The target was a DUF6455 family protein from Paracoccaceae, possibly a single domain of it. Its site was a largely helical patch with adjoining loops, mixing exposed hydrophobic side chains with several acidic ones.

Target sequence: MTHPLGDIRHHFMLSQSMAKVIGADLAHAVHEGRLSQQDWSDAVTRCRGCDWAQACEDWLVAQGEADAAAPATCANAALFRRLAS

The binder was an antibody Fv, numbered here sequentially along each chain.

Starting design: VH: QVQLVQSGAEVKETGESLNISCKVSGNISTNRRLSWVRQMPGNGLEWMGRINLVKGNTNYRPSFQGHVTISADKSTSTAYLQWRSLKASDTAMYYCARRLDEIDRETRTLISRAIWGQGTMVTVSS VL: EIVMTQSPLTLPVTPGAPASISCRSSQSLLALGGRNLLDWYLQKPGQSPQLLIYLGSKRASGVPDRFSGSGSGTDFTLKISRVEAEDVGVYYCMQRLKGEDFGQGTRLEIK

Here is the predicted structure of the unmutated complex.
């Protein structure tokens, strides 16, 4: 049984917003070779498979500009923790 | 459970310095923001600014920029509100406050709570 | 800075009657996904403020269902379907879009 993937534009925006909230500079990580284009594509796809997209969006809205740690429910929590360290 | 415990009431004279504190119990790594809020006698709530308890960066309401300093010590999980030179108009109740925003996996919803300290009364006389 | 304007500033209410408090912001508080960055707080006499409503309409944990928040953009309303004596205090709306600006407060009184 497979779950349909969420909307790509929506989850791309959620993934970028998450990176911003947790202080992961994606452009810098790419420049340093710590994040490939394929790594990012895979991350967005993982986000699209997430069952908590609406709660994630609410959480991101509630954080605003604040730095935070990614919620444990985030499909990319481990990636973002690594990139923010 | 998360609590905010503030330092005790202060009676000061104009021109004196002051440092009041807000001790945070519980995890600060996930929900890192802490705000200071002023309530002058007989008046409403007024946000002064906030700090990220982990990174130490601050955001001030412009009217408070340069008049107070917000800081934190991550090792003790304590935030501070500091004046170099108190004015009579600084007489007020001061609160620290946090939001705890978590995603509940079972309901798939955001659950948000607000935690406020008990307040620190500061009285400044001439 | 976003100016938050509440009305009325004093609200006398007969016990058991409904109450309604208005809050207007100088800028839209509407965010992604149709959420509004607007919270409601109650400060009971002698107490610290407590969160009632967040993101415009979501009730905080432990808040009775007689409290509801509505509105969007720049106009928001807090309603209490049936006022009880324990509801006495000052109600504040607060924006979270840019900093944290409070309204002036609405003092709810039992008459």
């Amino acid at each position: 049984m497979t779950h349909p993937l969420g909307d790509i534009r929506h989850h791309f925006m959620l993934s970028q917003s998450m990176a911003k909230v947790i202080g992961a500079d994606l452009a810098h990580a790419v420049h340093e070779g710590r994040l490939s284009q394929q790594d990012w594509s895979d991350a967005v796809t993982r986000c699209r498979g997430c069952d908590w997209a609406q709660a994630c969006e609410d959480w991101l809205v509630a954080q605003g500009e604040a730095d935070a740690a990614a919620p444990a429910t985030c499909a990319n929590a481990a990636l973002f923790r690594r990139l923010a360290s | 459970q998360v609590q905010l415990v503030q330092s005790g009431a202060e009676v000061k004279e104009t021109g004196e310095s002051l440092n009041i504190s807000c001790k945070v119990s519980g995890n600060i790594s996930t929900n890192r923001r802490l705000s200071w809020v002023r309530q002058m006698p007989g008046n409403g709530l007024e946000w002064m600014g906030r700090i990220n308890l982990v990174k130490g960066n601050t955001n001030y309401r412009p009217s408070f920029q340069g008049h107070v300093t917000i800081s934190a010590d991550k090792s003790t999980s304590t935030a501070y509100l500091q004046w170099r030179s108190l004015k009579a108009s600084d007489t007020a109740m001061y609160y620290c406050a946090r939001r705890l925003d978590e995603i509940d996996r079972e309901t798939r919803t955001l659950i948000s709570r607000a935690i406020w300290g008990q307040g620190t009364m500061v009285t400044v006389s001439s | 800075e976003i100016v938050m304007t509440q009305s009325p500033l004093t609200l006398p209410v007969t016990p058991g009657a409904p109450a309604s408090i208005s809050c207007r912001s100088s800028q839209s508080l509407l965010a992604l996904g149709g959420r509004n960055l607007l919270d409601w707080y109650l400060q009971k006499p002698g107490q610290s403020p407590q969160l009632l409503i967040y993101l415009g309409s979501k009730r905080a944990s432990g808040v009775p269902d007689r409290f509801s928040g509505s509105g969007s953009g720049t106009d928001f309303t807090l309603k209490i379907s049936r006022v009880e004596a324990e509801d006495v205090g000052v109600y504040y709306c607060m924006q979270r879009l840019k900093g944290e600006d409070f309204g002036q407060g609405t003092r709810l009184e039992i008459k």

All structures and effects on binding described here came from computational prediction, with none measured in a laboratory.

The first step was heavy-chain Leu110Phe in CDR-H3, where the leucine lay against target Asp58 and Trp59. With this mutation introduced, the predicted affinity of the binder for the target rose. Phenylalanine kept both contacts and also reached target Ala55 and Ala62. The ring probably covered more of the helix face, where small alanines leave room beside the tryptophan. This design became the parent sequence.

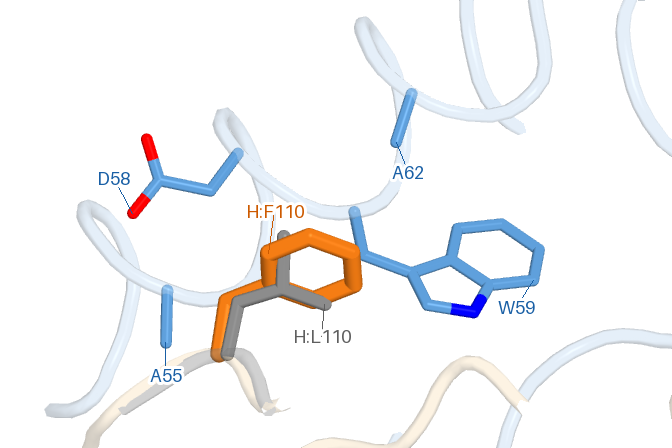
Heavy-chain Leu110Phe beside target Ala55, Asp58, Trp59 and Ala62, with the old side chain gray, the new one orange and target residues blue. Dashes in these pictures mark polar contacts in a single prediction; only those that persist from model to model count as bonds in the text.

Heavy-chain Arg105Lys replaced a CDR-H3 arginine that rested on target Trp52 and Thr73. With lysine, the modelled complex seemed just as tightly bound, and the parent sequence was kept. Both contacts remained, suggesting that either long, basic side chain could lie against the tryptophan.

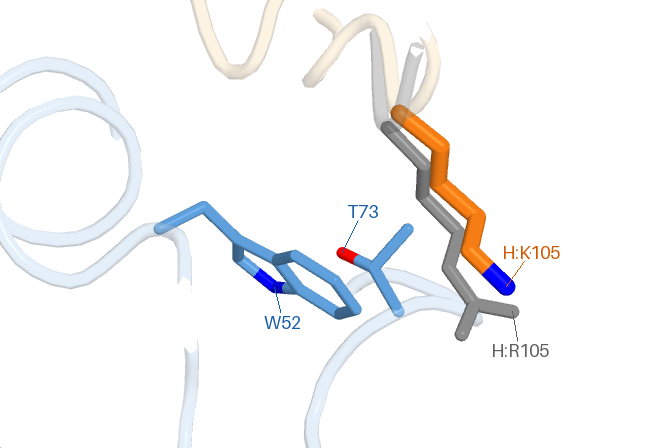
Heavy-chain Arg105Lys with target Trp52 and Thr73.

Next came light-chain Arg96Phe in CDR-L3, where the arginine only grazed target Ala62. The binder's predicted hold was neither tighter nor looser. The ring settled against Ala62, but light-chain Leu55 lost its contact with that alanine, so the gain may have been offset. Arginine stayed.

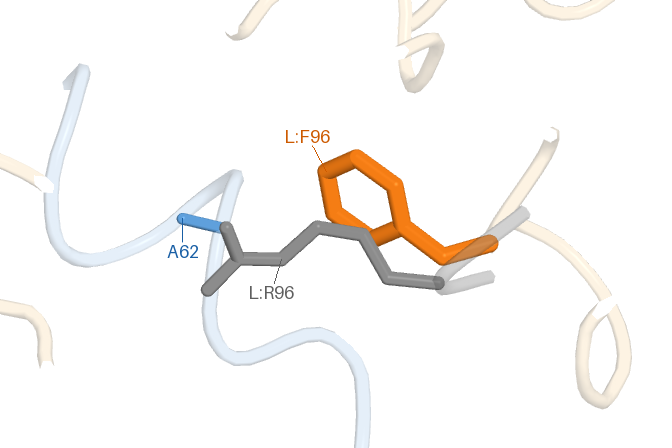
Heavy against light, the chain shown here is the light chain, with Arg96Phe beside target Ala62.

Heavy-chain Thr30Arg altered a CDR-H1 threonine that brushed target Ala69. Predicted affinity held steady, and the mutation was dropped. Arginine packed against Ala69 and hydrogen-bonded to the backbone of target Ala70, while heavy-chain Asn52 lost its bond to target Asp67. The new loop contacts apparently brought no net benefit.

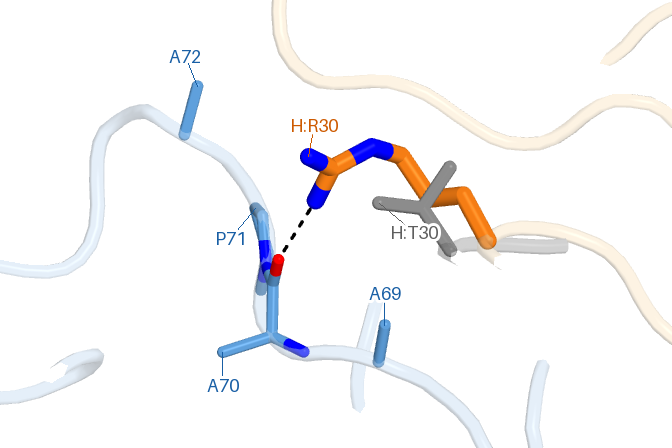
Heavy-chain Thr30Arg with target Ala69, Ala70, Pro71 and Ala72.

Light-chain Lys58Arg exchanged a CDR-L2 lysine that formed a salt bridge with target Asp58. The modelled complex appeared as tightly bound as before, so lysine remained. Arginine made the same bridge, and either positive group seemed to satisfy the aspartate.

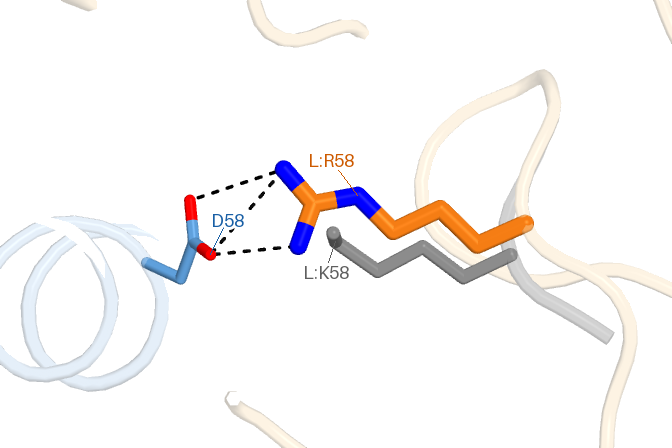
Light-chain Lys58Arg with target Asp58.

Heavy-chain Thr30Ile returned to the threonine at the edge of target Ala69. The computed hold on the target was unchanged, and the parent sequence stood. Isoleucine only skimmed target Ala68 and Ala69, probably burying too little surface to matter.

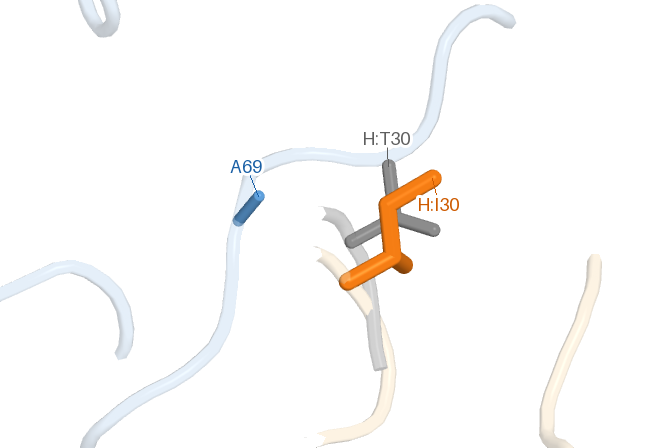
Heavy-chain Thr30Ile with target Ala69.

Heavy-chain Phe110Asp replaced the ring covering target Ala55, Asp58, Trp59 and Ala62. With aspartate introduced, predicted affinity fell sharply, and phenylalanine was retained. The complex could not be modelled with confidence, so no new contacts could be assigned. A short, charged side chain presumably gave up the packing that leucine and phenylalanine both supplied, while bringing a negative charge close to Asp58.

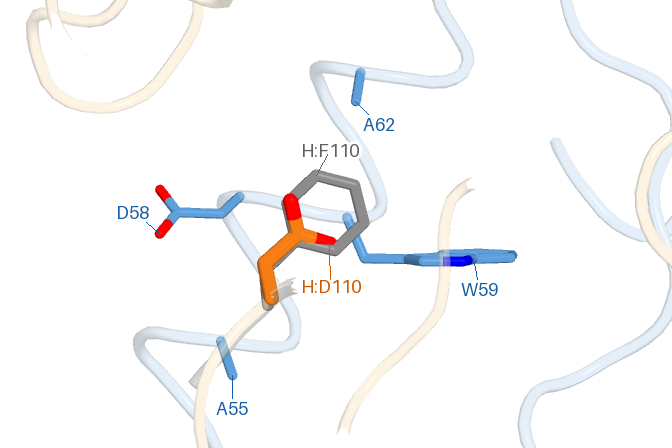
Heavy-chain Phe110Asp with target Ala55, Asp58, Trp59 and Ala62.

Heavy-chain Thr30Val swapped a hydroxyl for a methyl on the residue grazing target Ala69. The complex seemed just as tightly bound in the prediction, and threonine stayed. Valine sat more fully against Ala69, but so small a nonpolar contact was probably worth little.

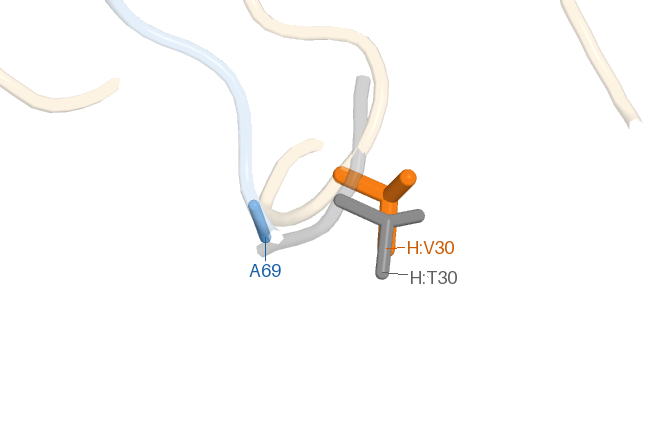
Heavy-chain Thr30Val with target Ala69.

Heavy-chain Thr109Ser trimmed a CDR-H3 residue in marginal contact with target Ala55. The predicted hold neither tightened nor loosened, and the mutation was set aside. Serine made the same faint contact, suggesting that the methyl group had contributed little.

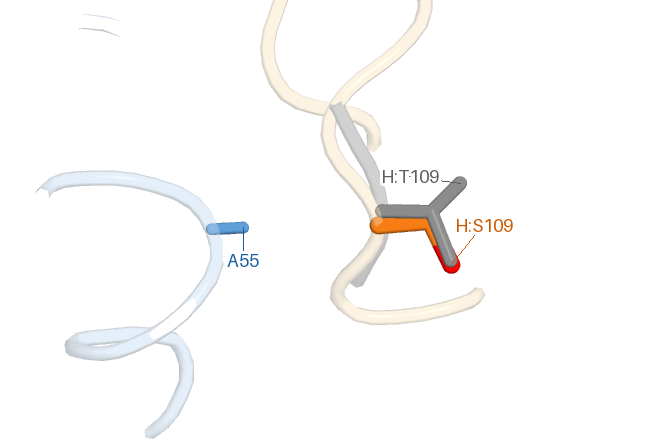
Heavy-chain Thr109Ser with target Ala55.

Heavy-chain Arg50Trp changed a CDR-H2 arginine that just reached target Ala66. Computed affinity stayed level, leaving the parent sequence in place. Tryptophan found no lasting contact with the target, so its large surface apparently went unused.

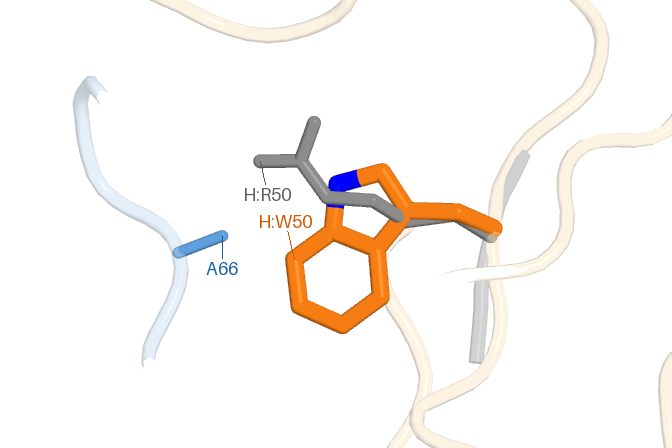
Heavy-chain Arg50Trp with target Ala66.

Heavy-chain Asn57Phe, also in CDR-H2, replaced an asparagine on the fringe of target Asp67. The modelled complex looked no more or less tightly bound, and asparagine was kept. This ring also failed to engage the target, consistent with a peripheral position beside a charged loop residue.

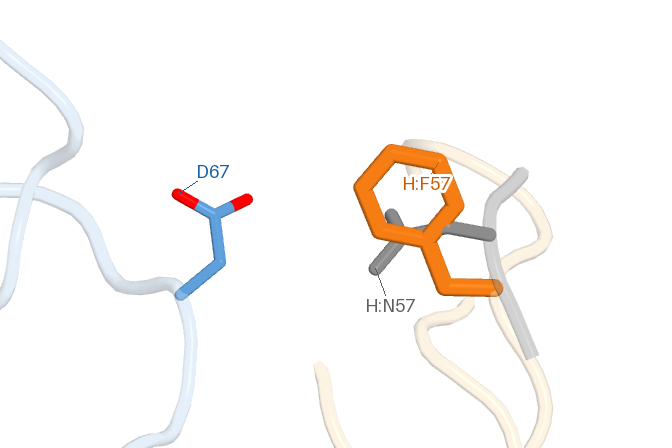
Heavy-chain Asn57Phe with target Asp67.

Light-chain Leu30Val shortened a CDR-L1 residue that had no consistent target contact. The binder's expected hold stayed the same, and the mutation was not carried forward. Valine likewise stayed clear of the target, which probably explains the indifference.

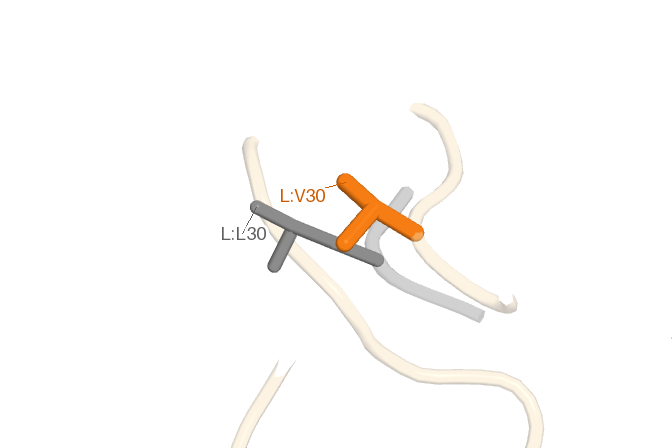
Light-chain Leu30Val, with no target residue close enough to be drawn.

Heavy-chain Thr30Phe put a ring in place of the threonine that brushed target Ala69. Predicted affinity held steady, so threonine remained. Phenylalanine reached target Ala72, and light-chain Leu97 gained a backbone hydrogen bond with target Glu65, but neither appeared to add much.

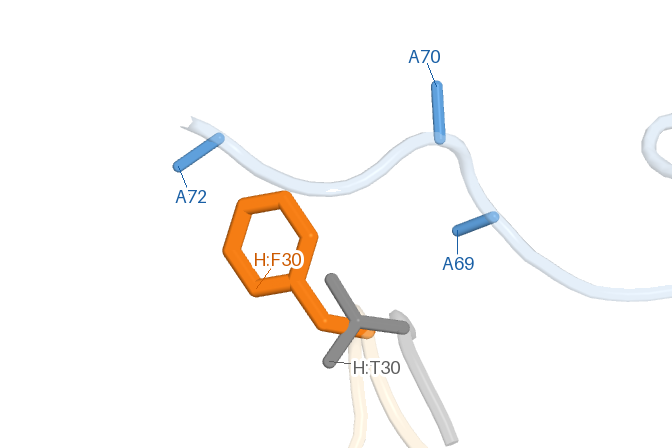
Heavy-chain Thr30Phe with target Ala69, Ala70 and Ala72.

Heavy-chain Thr30Asp placed a negative charge at the same spot beside target Ala69. The modelled complex again seemed just as tightly bound, and the parent sequence was unchanged. Aspartate came only faintly into contact with target Ala69 and Arg81. Basic, acidic, aliphatic and aromatic residues had now all been tolerated here, suggesting an exposed position in this parent sequence.

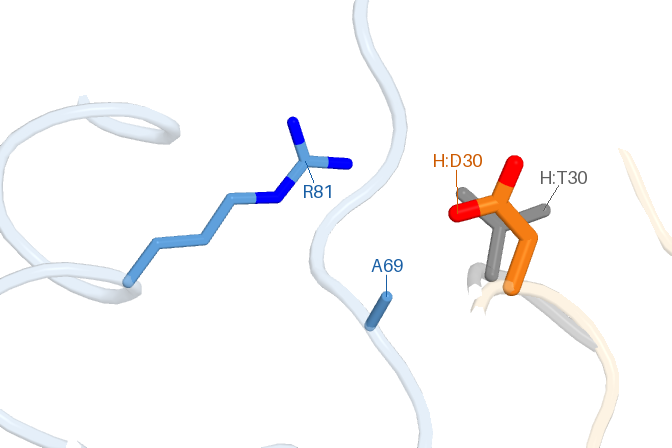
Heavy-chain Thr30Asp with target Ala69 and Arg81.

Heavy-chain Asp101Glu lengthened a CDR-H3 residue that hydrogen-bonded to target Gln63. The binder's predicted hold became tighter, and the mutation joined Leu110Phe in the parent sequence. Glutamate kept the bond to Gln63. Elsewhere, light-chain Leu55 gained contact with target Asp58, and heavy-chain Asn52 lost its bond to target Asp67. Both shifts had also appeared in neutral steps, so the contacts did not explain the gain. The extra methylene may have let the carboxylate meet the glutamine with less strain.

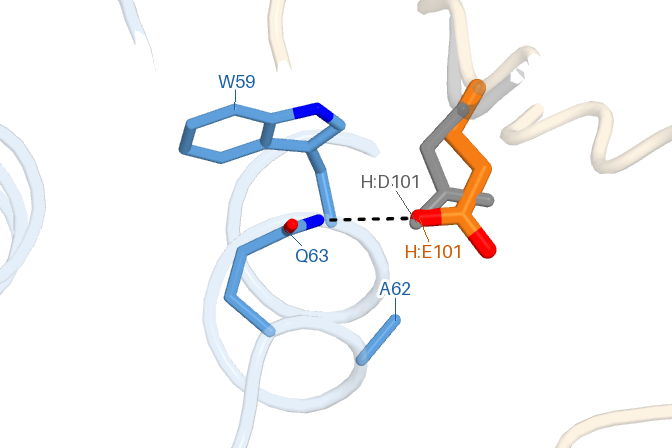
Heavy-chain Asp101Glu with target Trp59, Ala62 and Gln63.

Light-chain Leu37Ser removed a CDR-L1 leucine that lay against target Val61 and Ala62. With serine introduced, predicted affinity rose, and this design became the parent sequence. Serine scarcely reached Val61, but light-chain Leu55 now packed against it. Heavy-chain Thr30 gained contacts with target Trp59 and Pro71, while heavy-chain Ile103 left target Cys56. Removing bulk may have allowed the Fv to seat differently on the helix, with neighbors more than compensating for the lost packing.

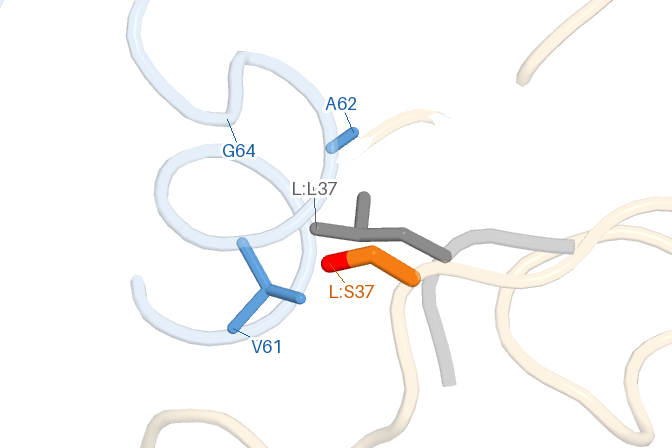
Light-chain Leu37Ser with target Val61, Ala62 and Gly64.

Heavy-chain Asn52Leu replaced a CDR-H2 asparagine that, in this parent sequence, again hydrogen-bonded to target Asp67. With leucine, the modelled complex seemed more loosely bound, and asparagine was retained. Leucine touched Asp67 but could not donate a hydrogen bond. Heavy-chain Arg33 also lost its bond to the Asp67 backbone and shifted from the side chain of target Gln63 to its backbone. A nonpolar group against the carboxylate probably disturbed this polar network, and a new salt bridge from heavy-chain Arg108 to target Asp51 did not make up for it.

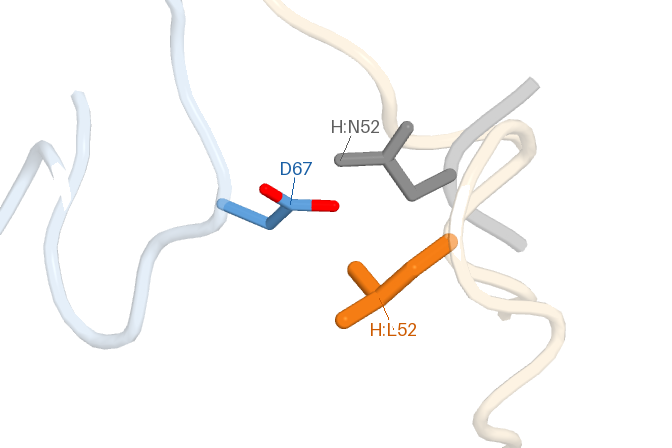
Heavy-chain Asn52Leu with target Asp67.

The best design combined heavy-chain Asp101Glu/Leu110Phe with light-chain Leu37Ser. It was predicted to bind far better than the starting design, with a confidently modelled interface.

Final design: VH: QVQLVQSGAEVKETGESLNISCKVSGNISTNRRLSWVRQMPGNGLEWMGRINLVKGNTNYRPSFQGHVTISADKSTSTAYLQWRSLKASDTAMYYCARRLEEIDRETRTFISRAIWGQGTMVTVSS VL: EIVMTQSPLTLPVTPGAPASISCRSSQSLLALGGRNSLDWYLQKPGQSPQLLIYLGSKRASGVPDRFSGSGSGTDFTLKISRVEAEDVGVYYCMQRLKGEDFGQGTRLEIK

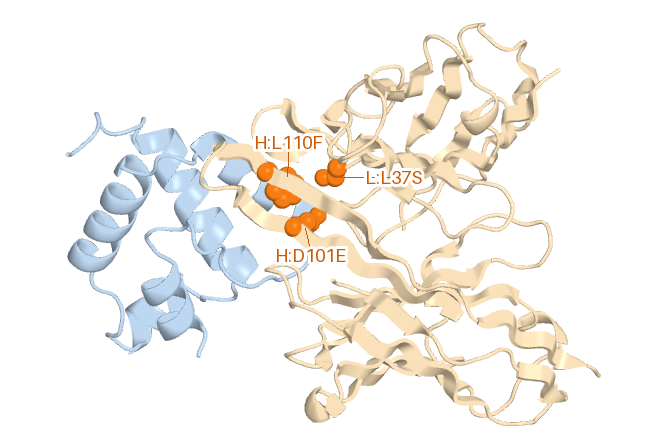
The whole final complex, with the target pale blue, the binder pale orange and the side chains that differ from the start as orange spheres.

The predictions favored a hydrophobic center on this target, edged by polar partners. Heavy-chain position 110 did best with an aromatic ring across target Ala55, Asp58, Trp59 and Ala62. Beside it, heavy-chain Ile103, which was never varied, packed against target Trp52, Trp59 and Pro71, and either arginine or lysine at heavy-chain 105 could cover Trp52. Target Gln63 was better served by glutamate than aspartate at heavy-chain 101, and a small serine was preferred to leucine at light-chain 37, near target Val61.

The target's acidic residues were met by basic side chains and hydrogen-bond donors: light-chain Arg35 at Glu57 and Asp58, lysine or arginine at light-chain 58 for Asp58, and heavy-chain Asn52 and Lys55 at Asp67. The predictions argued against an acid at heavy-chain 110 and a nonpolar replacement for heavy-chain Asn52. Aromatic rings at the margins brought no predicted gain, nor did any replacement tried for heavy-chain Thr30, although those were all made before that threonine settled against target Trp59 and Pro71.